The starting design is a 116-residue nanobody modelled against an AdoMet activation domain-containing protein from Ignavibacteria. Nothing here has been made or tested, so all structures and binding effects are computed predictions.

Target: MKKNLPEKELGENTFEVIISYEDISIDINEIEILLGYQSNQIPEHFSNLIGSAITDLRKKINIRAGYRILNTKQKAGNSSGLLIGDKFFNLGKIVTGFLKRSESMAVFCVTIGSEMESYSKELIRNGDPLLGYVYDTVASEAVESSANVLHDHITEQMRKSGFKVTNGYSPGYCNWKVDEQHLLFSLLPGNFCGISLTEMALMQPIKSISGIIGGGHNVKFSDYSCDECTIKDCTQRLINDSKKNKLRILHSTK

Starting nanobody: EVQLVESGGGQVETGGSLRLSCQASGSTSRIKLQAWFRQRPGKEREFVATIFGPGGPTTYGSSVKGRFTISRDNAKSTVYLQMNSLKPEDTAVYYCYALSALIESWGQGTQVTVSS

Predicted starting complex, target first:
């Protein structure tokens, strides 16, 4: 039985989910792939740096995660977007196709806080870009794992209503424009989970993920969705090809 | 292996501008981070600016923040350093740096001289 994570209810079907370091799983193989290595080919001294960064992650991580449940509808004659609450999202045909059977939508975000990314920048400014990049990469894996934990939690909550869930989809994935991050956050409380947006729709802290998950009786969790996306040099595609596993959240790592 | 070639150095008066270029060749698809460092006369090599991946975040040394801008043209595999409001203390050899699979690569350096 999966752990039932504590929630703090905020009203309007909005919840903050309590996630700690012990709830996430750091996939060292994923870190190695992101660093440019395959199948245990990383030299031992780099492996030791990764281990040290993971140890430091435990001290620096501050996971905040939350979601809001909203109604969703197809707009008659429109195959390129969905109405979520009172807002129309121009998701593109591919993402709309994956989500169109949804009866409900979870709008979510998650961050690991700013301490890892701040330390990575400090290392680089102090003349150690190699270690700074190792820290940045470990932080990226940590926020990915935190988002997977949140997706699993939302799946369990949706199951209580007899709903299945889709994968999660983030602004900037495939043909869904990153500018709609502003629209996504307009559906959430101000400064939700300690995450804010720049004018250019970028999240602060940087190590954050936002998105939407469809729920309903007739939705499906897809095994591998990148084959239909036209973006060829996507980091998510490289990870997906090497793992051969279902991706919970599809997002741009740019 | 990644090979890096700097260009765009030269002599400029105080307050002037220069743009450095760093063209990468070889196994460029695995480059994860690119940066500029400099070595001022009589000093150790110091950090100037970095960019993470294509269109990724940037970081600057405190002495150049607000005056220098790092950018990347992914189609040309080229990183730029736009240097504005140059000062005599910016006189240095500027080195391009790339990190690919945690292997560090350095360019040969290009001289920038800022006259009073």
């Amino acid at each position: 039985m999966k752990k039932n994570l504590p929630e703090k209810e905020l009203g309007e079907n909005t919840f903050e989910v309590i996630i700690s370091y012990e709830d996430i799983s750091i996939d060292i193989n994923e870190i190695e792939i992101l660093l440019g290595y395959q199948s245990n080919q990383i030299p031992e001294h780099f492996s030791n740096l990764i281990g040290s960064a993971i140890t430091d992650l435990r001290k620096k991580i501050n996971i905040r995660a939350g979601y809001r449940i909203l109604n969703t509808k197809q707009k008659a004659g429109n195959s390129s977007g969905l109405l979520i609450g009172d807002k129309f999202f121009n998701l593109g045909k591919i993402v709309t196709g994956f989500l169109k059977r949804s009866e409900s939508m979870a709008v979510f975000c998650v961050t690991i806080g700013s301490e890892m990314e701040s330390y990575s920048k400090e290392l680089i400014r102090n003349g150690d870009p190699l270690l700074g990049y190792v820290y940045d990469t470990v932080a990226s894996e940590a926020v990915e794992s935190s988002a997977n934990v949140l997706h699993d939690h939302i799946t369990e909550q949706m199951r209580k209503s007899g709903f299945k869930v889709t994968n999660g989809y983030s602004p900037g994935y495939c043909n869904w424009k990153v500018d709609e991050q502003h629209l996504l956050f307009s559906l959430l409380p101000g400064n939700f989970c300690g995450i804010s947006l720049t004018e250019m729709a970028l999240m602060q802290p940087i190590k954050s993920i936002s998105g939407i998950i469809g729920g309903g009786h007739n939705v499906k969790f897809s095994d591998y969705s990148c084959d239909e996306c036209t973006i060829k040099d996507c980091t998510q595609r490289l990870i997906n090809d090497s793992k051969k596993n279902k991706l919970r959240i599809l997002h741009s790592t740019k | 292996e990644v090979q890096l070639v700097e260009s765009g150095g030269g002599q400029v008066e105080t307050g002037g501008s220069l743009r450095l270029s760093c063209q990468a060749s070889g196994s460029t698809s695995r480059i994860k981070l690119q940066a500029w460092f400099r070595q001022r006369p009589g000093k150790e090599r110091e950090f100037v600016a970095t960019i993470f991946g294509p269109g990724g975040p940037t970081t600057y040394g405190s002495s150049v923040k607000g005056r220098f801008t790092i950018s990347r043209d992914n189609a040309k595999s080229t990183v730029y350093l736009q240097m504005n409001s140059l000062k005599p203390e910016d006189t240095a050899v500027y080195y391009c740096y790339a990190l690919s699979a945690l292997i560090e690569s350095w360019g040969q350096g290009t001289q920038v001289t800022v006259s009073s």

Numbering runs sequentially along each chain, with no antibody scheme. The nanobody sits on a largely helical surface. In CDR3, L102 lies against target L35, F46, L130 and V134, L99 against L130 and Y133, E104 against L130, and Y97 against P129. The backbone of binder A101 hydrogen-bonds to target Y37.

In CDR1, K32 and L33 meet target Y133, and R30 hydrogen-bonds to the target's G36 backbone. Binder F47, T50, F52 and T59 cover the target's I124 and R125, and framework F37 touches its P129. Each candidate mutates the incumbent, the best design so far.

## Candidate 1

Problem: What does E104->Q do in CDR3?

Solution: Predicted affinity is essentially unchanged, and the starting design stays. Glutamine rests on target L130 as glutamate does, while binder L102 adds contact with target Y37. The negative charge appears dispensable.

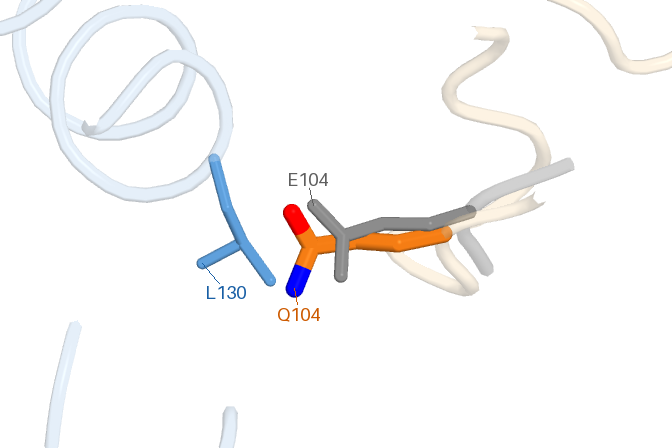
E104->Q beside target L130, with the old side chain gray, the new one orange and target residues blue. Each close-up shows one of several predicted models, with close polar atoms joined by dashes; the text goes by what most predictions agree on, which may be fewer bonds.

## Candidate 2

Problem: How does the CDR3 mutation L102->I fare?

Solution: It is computed to be strongly unfavorable. Leucine nestles among target L35, F46, L130 and V134, but with isoleucine the nanobody has no reliable placement. Both are hydrophobic and equal in size, so shape probably matters: isoleucine branches closer to the backbone.

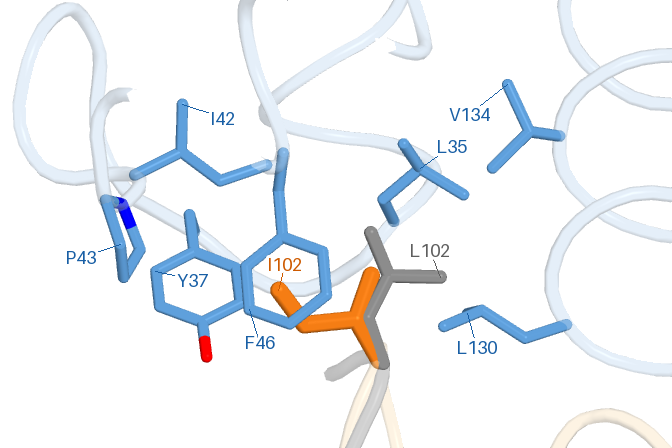
L102->I near target L35, F46, L130 and V134.

## Candidate 3

Problem: What follows from F52->Y in CDR2 with A101->K in CDR3?

Solution: Predicted affinity rises, and this becomes the incumbent. Y52 keeps phenylalanine's contacts with target I124 and Y133 but leaves D136. K101 preserves the backbone hydrogen bond and packing with target Y37 and also reaches G36. Lysine's longer chain may cover more of that loop, though neither mutation can be credited alone.

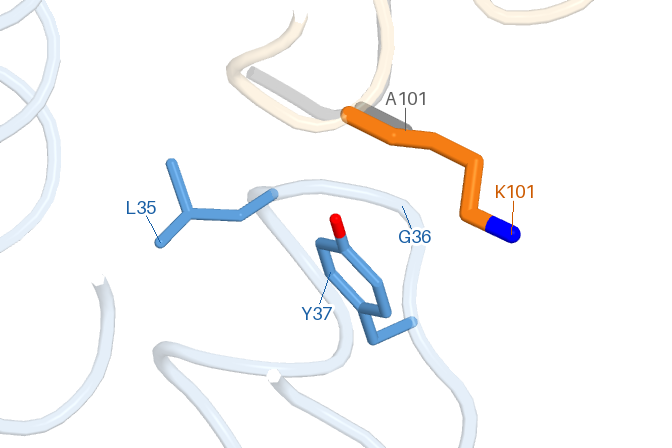
A101->K beside target L35, G36 and Y37.

## Candidate 4

Problem: What if Y52->F is paired with Y97->I in CDR3?

Solution: Predicted affinity falls sharply, so both tyrosines stay. F52 regains target D136, but I97 lacks the tyrosine's steady contact with P129. Binder F37 and L102 pick up target G127 and Y37 respectively, while L102 loses V134 and E104 loses L130. Removing the ring at 97 may unsettle CDR3, although that mutation is not isolated.

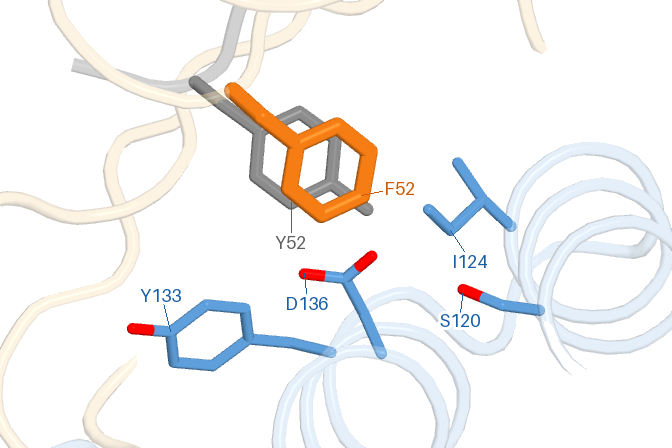
Y52->F near target I124, Y133 and D136.

## Candidate 5

Problem: How do K32->Y in CDR1 and L102->Y work together?

Solution: The pair is computed to be very unfavorable. Y32 keeps target Y133 and adds packing and a hydrogen bond with D136. Y102 holds F46 and meets Y37 but gives up L35, L130 and V134. Binder Y52 also loses target Y133, and K101 loses G36. A bulky ring may fit leucine's site poorly, though either mutation could contribute.

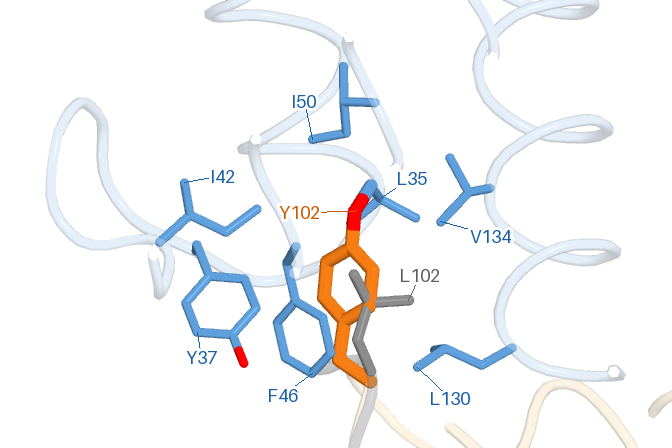
L102->Y near target L35, Y37, F46, L130 and V134.

## Candidate 6

Problem: What comes of L99->R in CDR3?

Solution: A steep fall in predicted affinity follows. Leucine lies against target L130 and Y133, whereas the arginine variant has no trustworthy pose. A long, charged side chain is probably ill suited to this nonpolar surface.

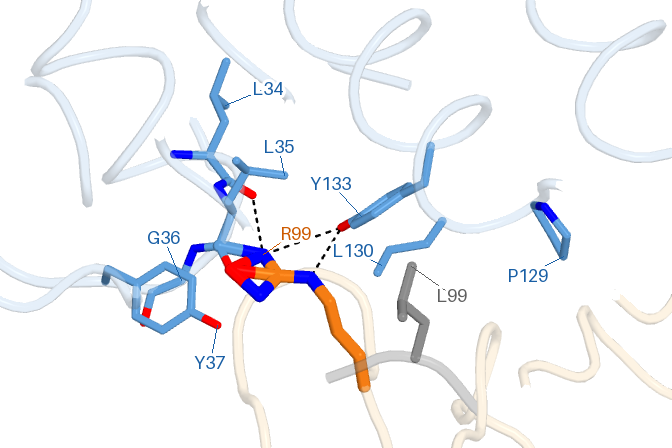
L99->R near target P129, L130 and Y133.

## Candidate 7

Problem: What is the effect of L102->A?

Solution: Predicted affinity falls a long way. Alanine still touches target F46 but loses L35, L130 and V134. Its methyl group seems too small for the space leucine fills.

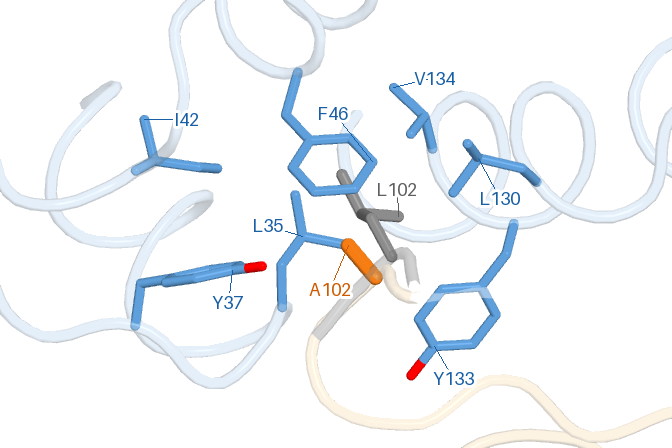
L102->A near target L35, F46, L130 and V134.

## Candidate 8

Problem: How does K32->I combine with L99->F?

Solution: Together they are computed to be highly unfavorable. In the incumbent both residues touch target Y133, and L99 also touches L130, but the variant's placement is uncertain. Phenylalanine might crowd the site, or lysine might be missed; the effects cannot be separated.

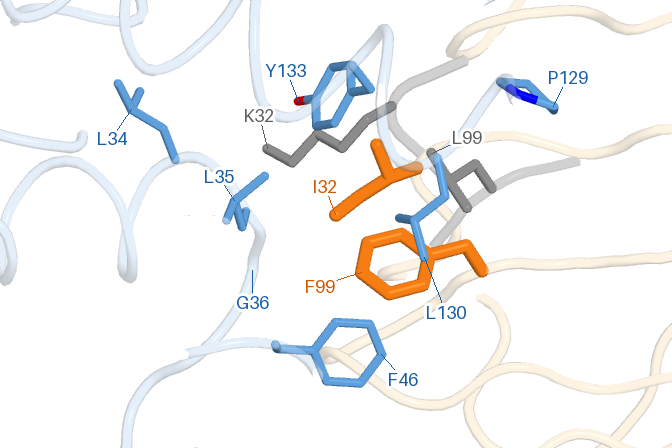
L99->F and K32->I near target L34, L130 and Y133.

## Candidate 9

Problem: What happens with L102->D?

Solution: The mutation is computed to be severely unfavorable, and no dependable pose emerges. Aspartate branches like leucine, but burying its charge among target L35, F46, L130 and V134 would probably cost hydration with little in return.

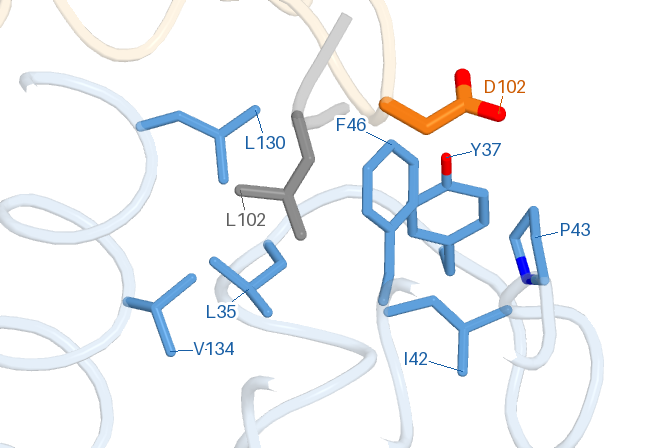
L102->D laid onto the earlier design's pose, near target L35, F46, L130 and V134.

## Candidate 10

Problem: Where do L102->M and E104->F lead?

Solution: Predicted affinity falls heavily. Both original residues touch target L130, but the variant cannot be placed reliably. Flexible methionine may not reproduce leucine's fit, or the new ring may interfere; the pairing leaves this open.

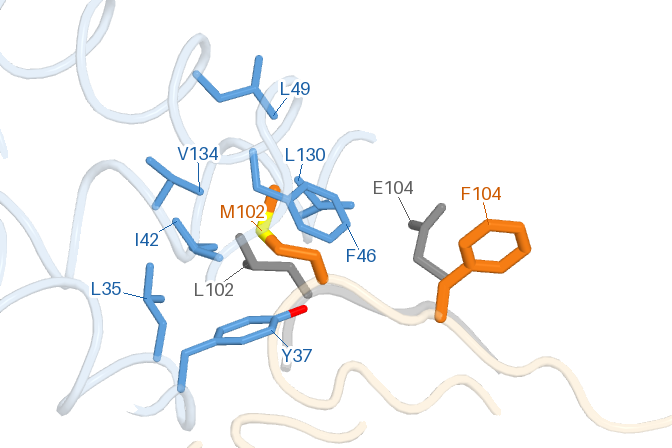
L102->M and E104->F laid onto the earlier design's pose, near target L35, F46, L130 and V134.

## Candidate 11

Problem: What does P57->D do in CDR2?

Solution: It is computed to be favorable and joins Y52 and K101 in the new incumbent. Proline makes no lasting target contact, and aspartate only grazes I206, while binder L33 gains target P129. These contacts hardly explain the result. Removing proline's backbone constraint may let the loop settle differently.

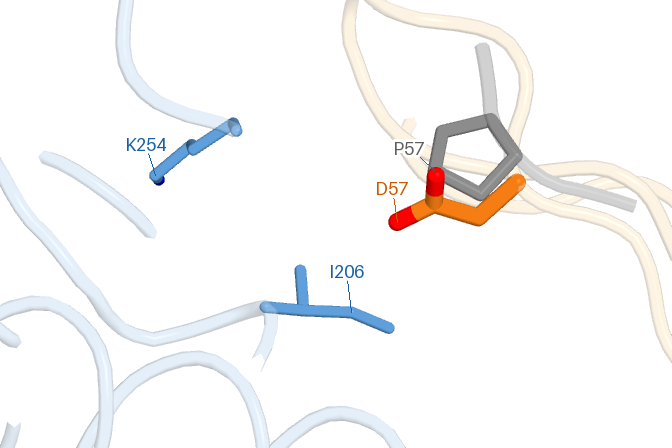
P57->D near target I206 and K254.

## Candidate 12

Problem: How does G55->S play out in the same loop?

Solution: Predicted affinity falls, so glycine stays. G55 forms a backbone-to-backbone hydrogen bond with target K254, which serine merely brushes. Binder L33 also loses target P129. The bond may depend on a backbone shape that glycine adopts more easily.

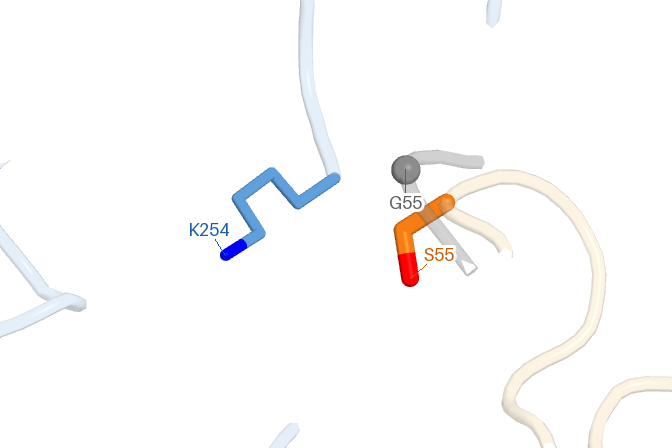
G55->S beside target K254.

## Candidate 13

Problem: What results from Q34->M in CDR1 with E104->P?

Solution: The pair is computed to be about neutral and is not carried forward. Neither residue at binder position 34 steadily touches the target. P104 keeps only a faint contact with target L130, while binder I103 gains F46. Both positions seem tolerant, though opposing effects could cancel.

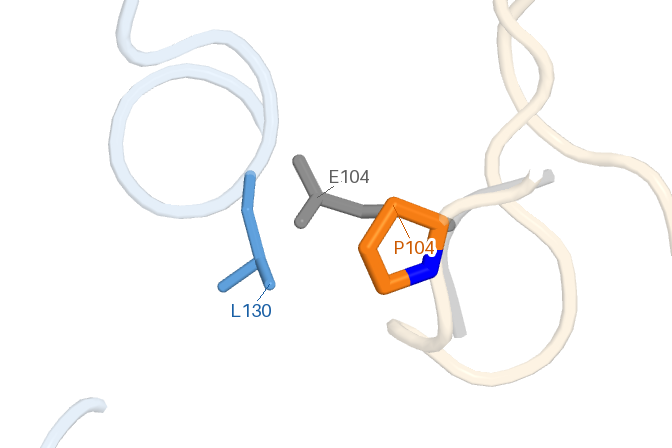
E104->P beside target L130.

## Candidate 14

Problem: What does L102->G do?

Solution: Predicted affinity falls drastically, and the pose becomes uncertain. Glycine offers no side chain to target L35, F46, L130 and V134, and it may also loosen CDR3.

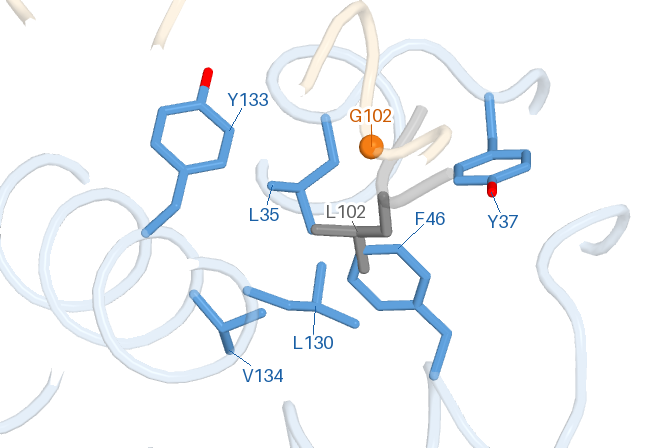
L102->G near target L35, F46, L130 and V134.

## The final design

The best overall is candidate 11, carrying F52->Y, P57->D and A101->K. Its interface is modelled with confidence, and its predicted affinity is far above the starting design's.

Final nanobody: EVQLVESGGGQVETGGSLRLSCQASGSTSRIKLQAWFRQRPGKEREFVATIYGPGGDTTYGSSVKGRFTISRDNAKSTVYLQMNSLKPEDTAVYYCYALSKLIESWGQGTQVTVSS

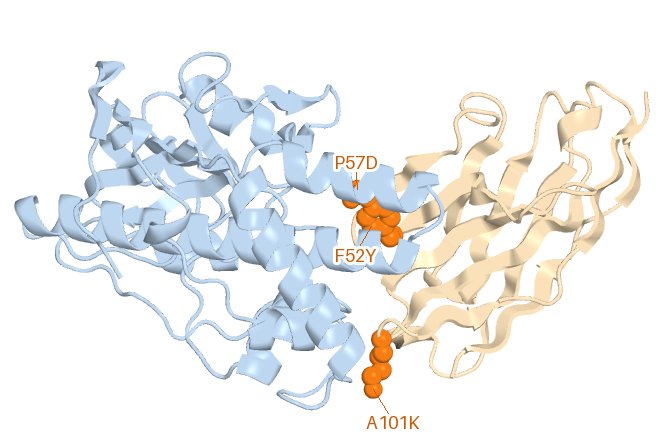
The final complex, with the target pale blue, the binder pale orange and side chains differing from the start as orange spheres.

## What the target wants

The predictions favor leucine at binder position 102, against target L35, F46, L130 and V134. Smaller, charged and differently branched replacements all fare much worse, as do the pairs containing tyrosine or methionine there. They also favor nonpolar L99 against target L130 and Y133, where arginine is best avoided. Y97 on target P129 and K32 on Y133 are worth keeping, though each is changed only in a pair.

Around this core, the predictions favor Y52 on target I124 and Y133 together with K101 along G36 and Y37, plus aspartate over proline at 57. Binder position 104 is more forgiving, accepting glutamine with little change. At 55 they favor glycine over serine, preserving the backbone hydrogen bond to target K254.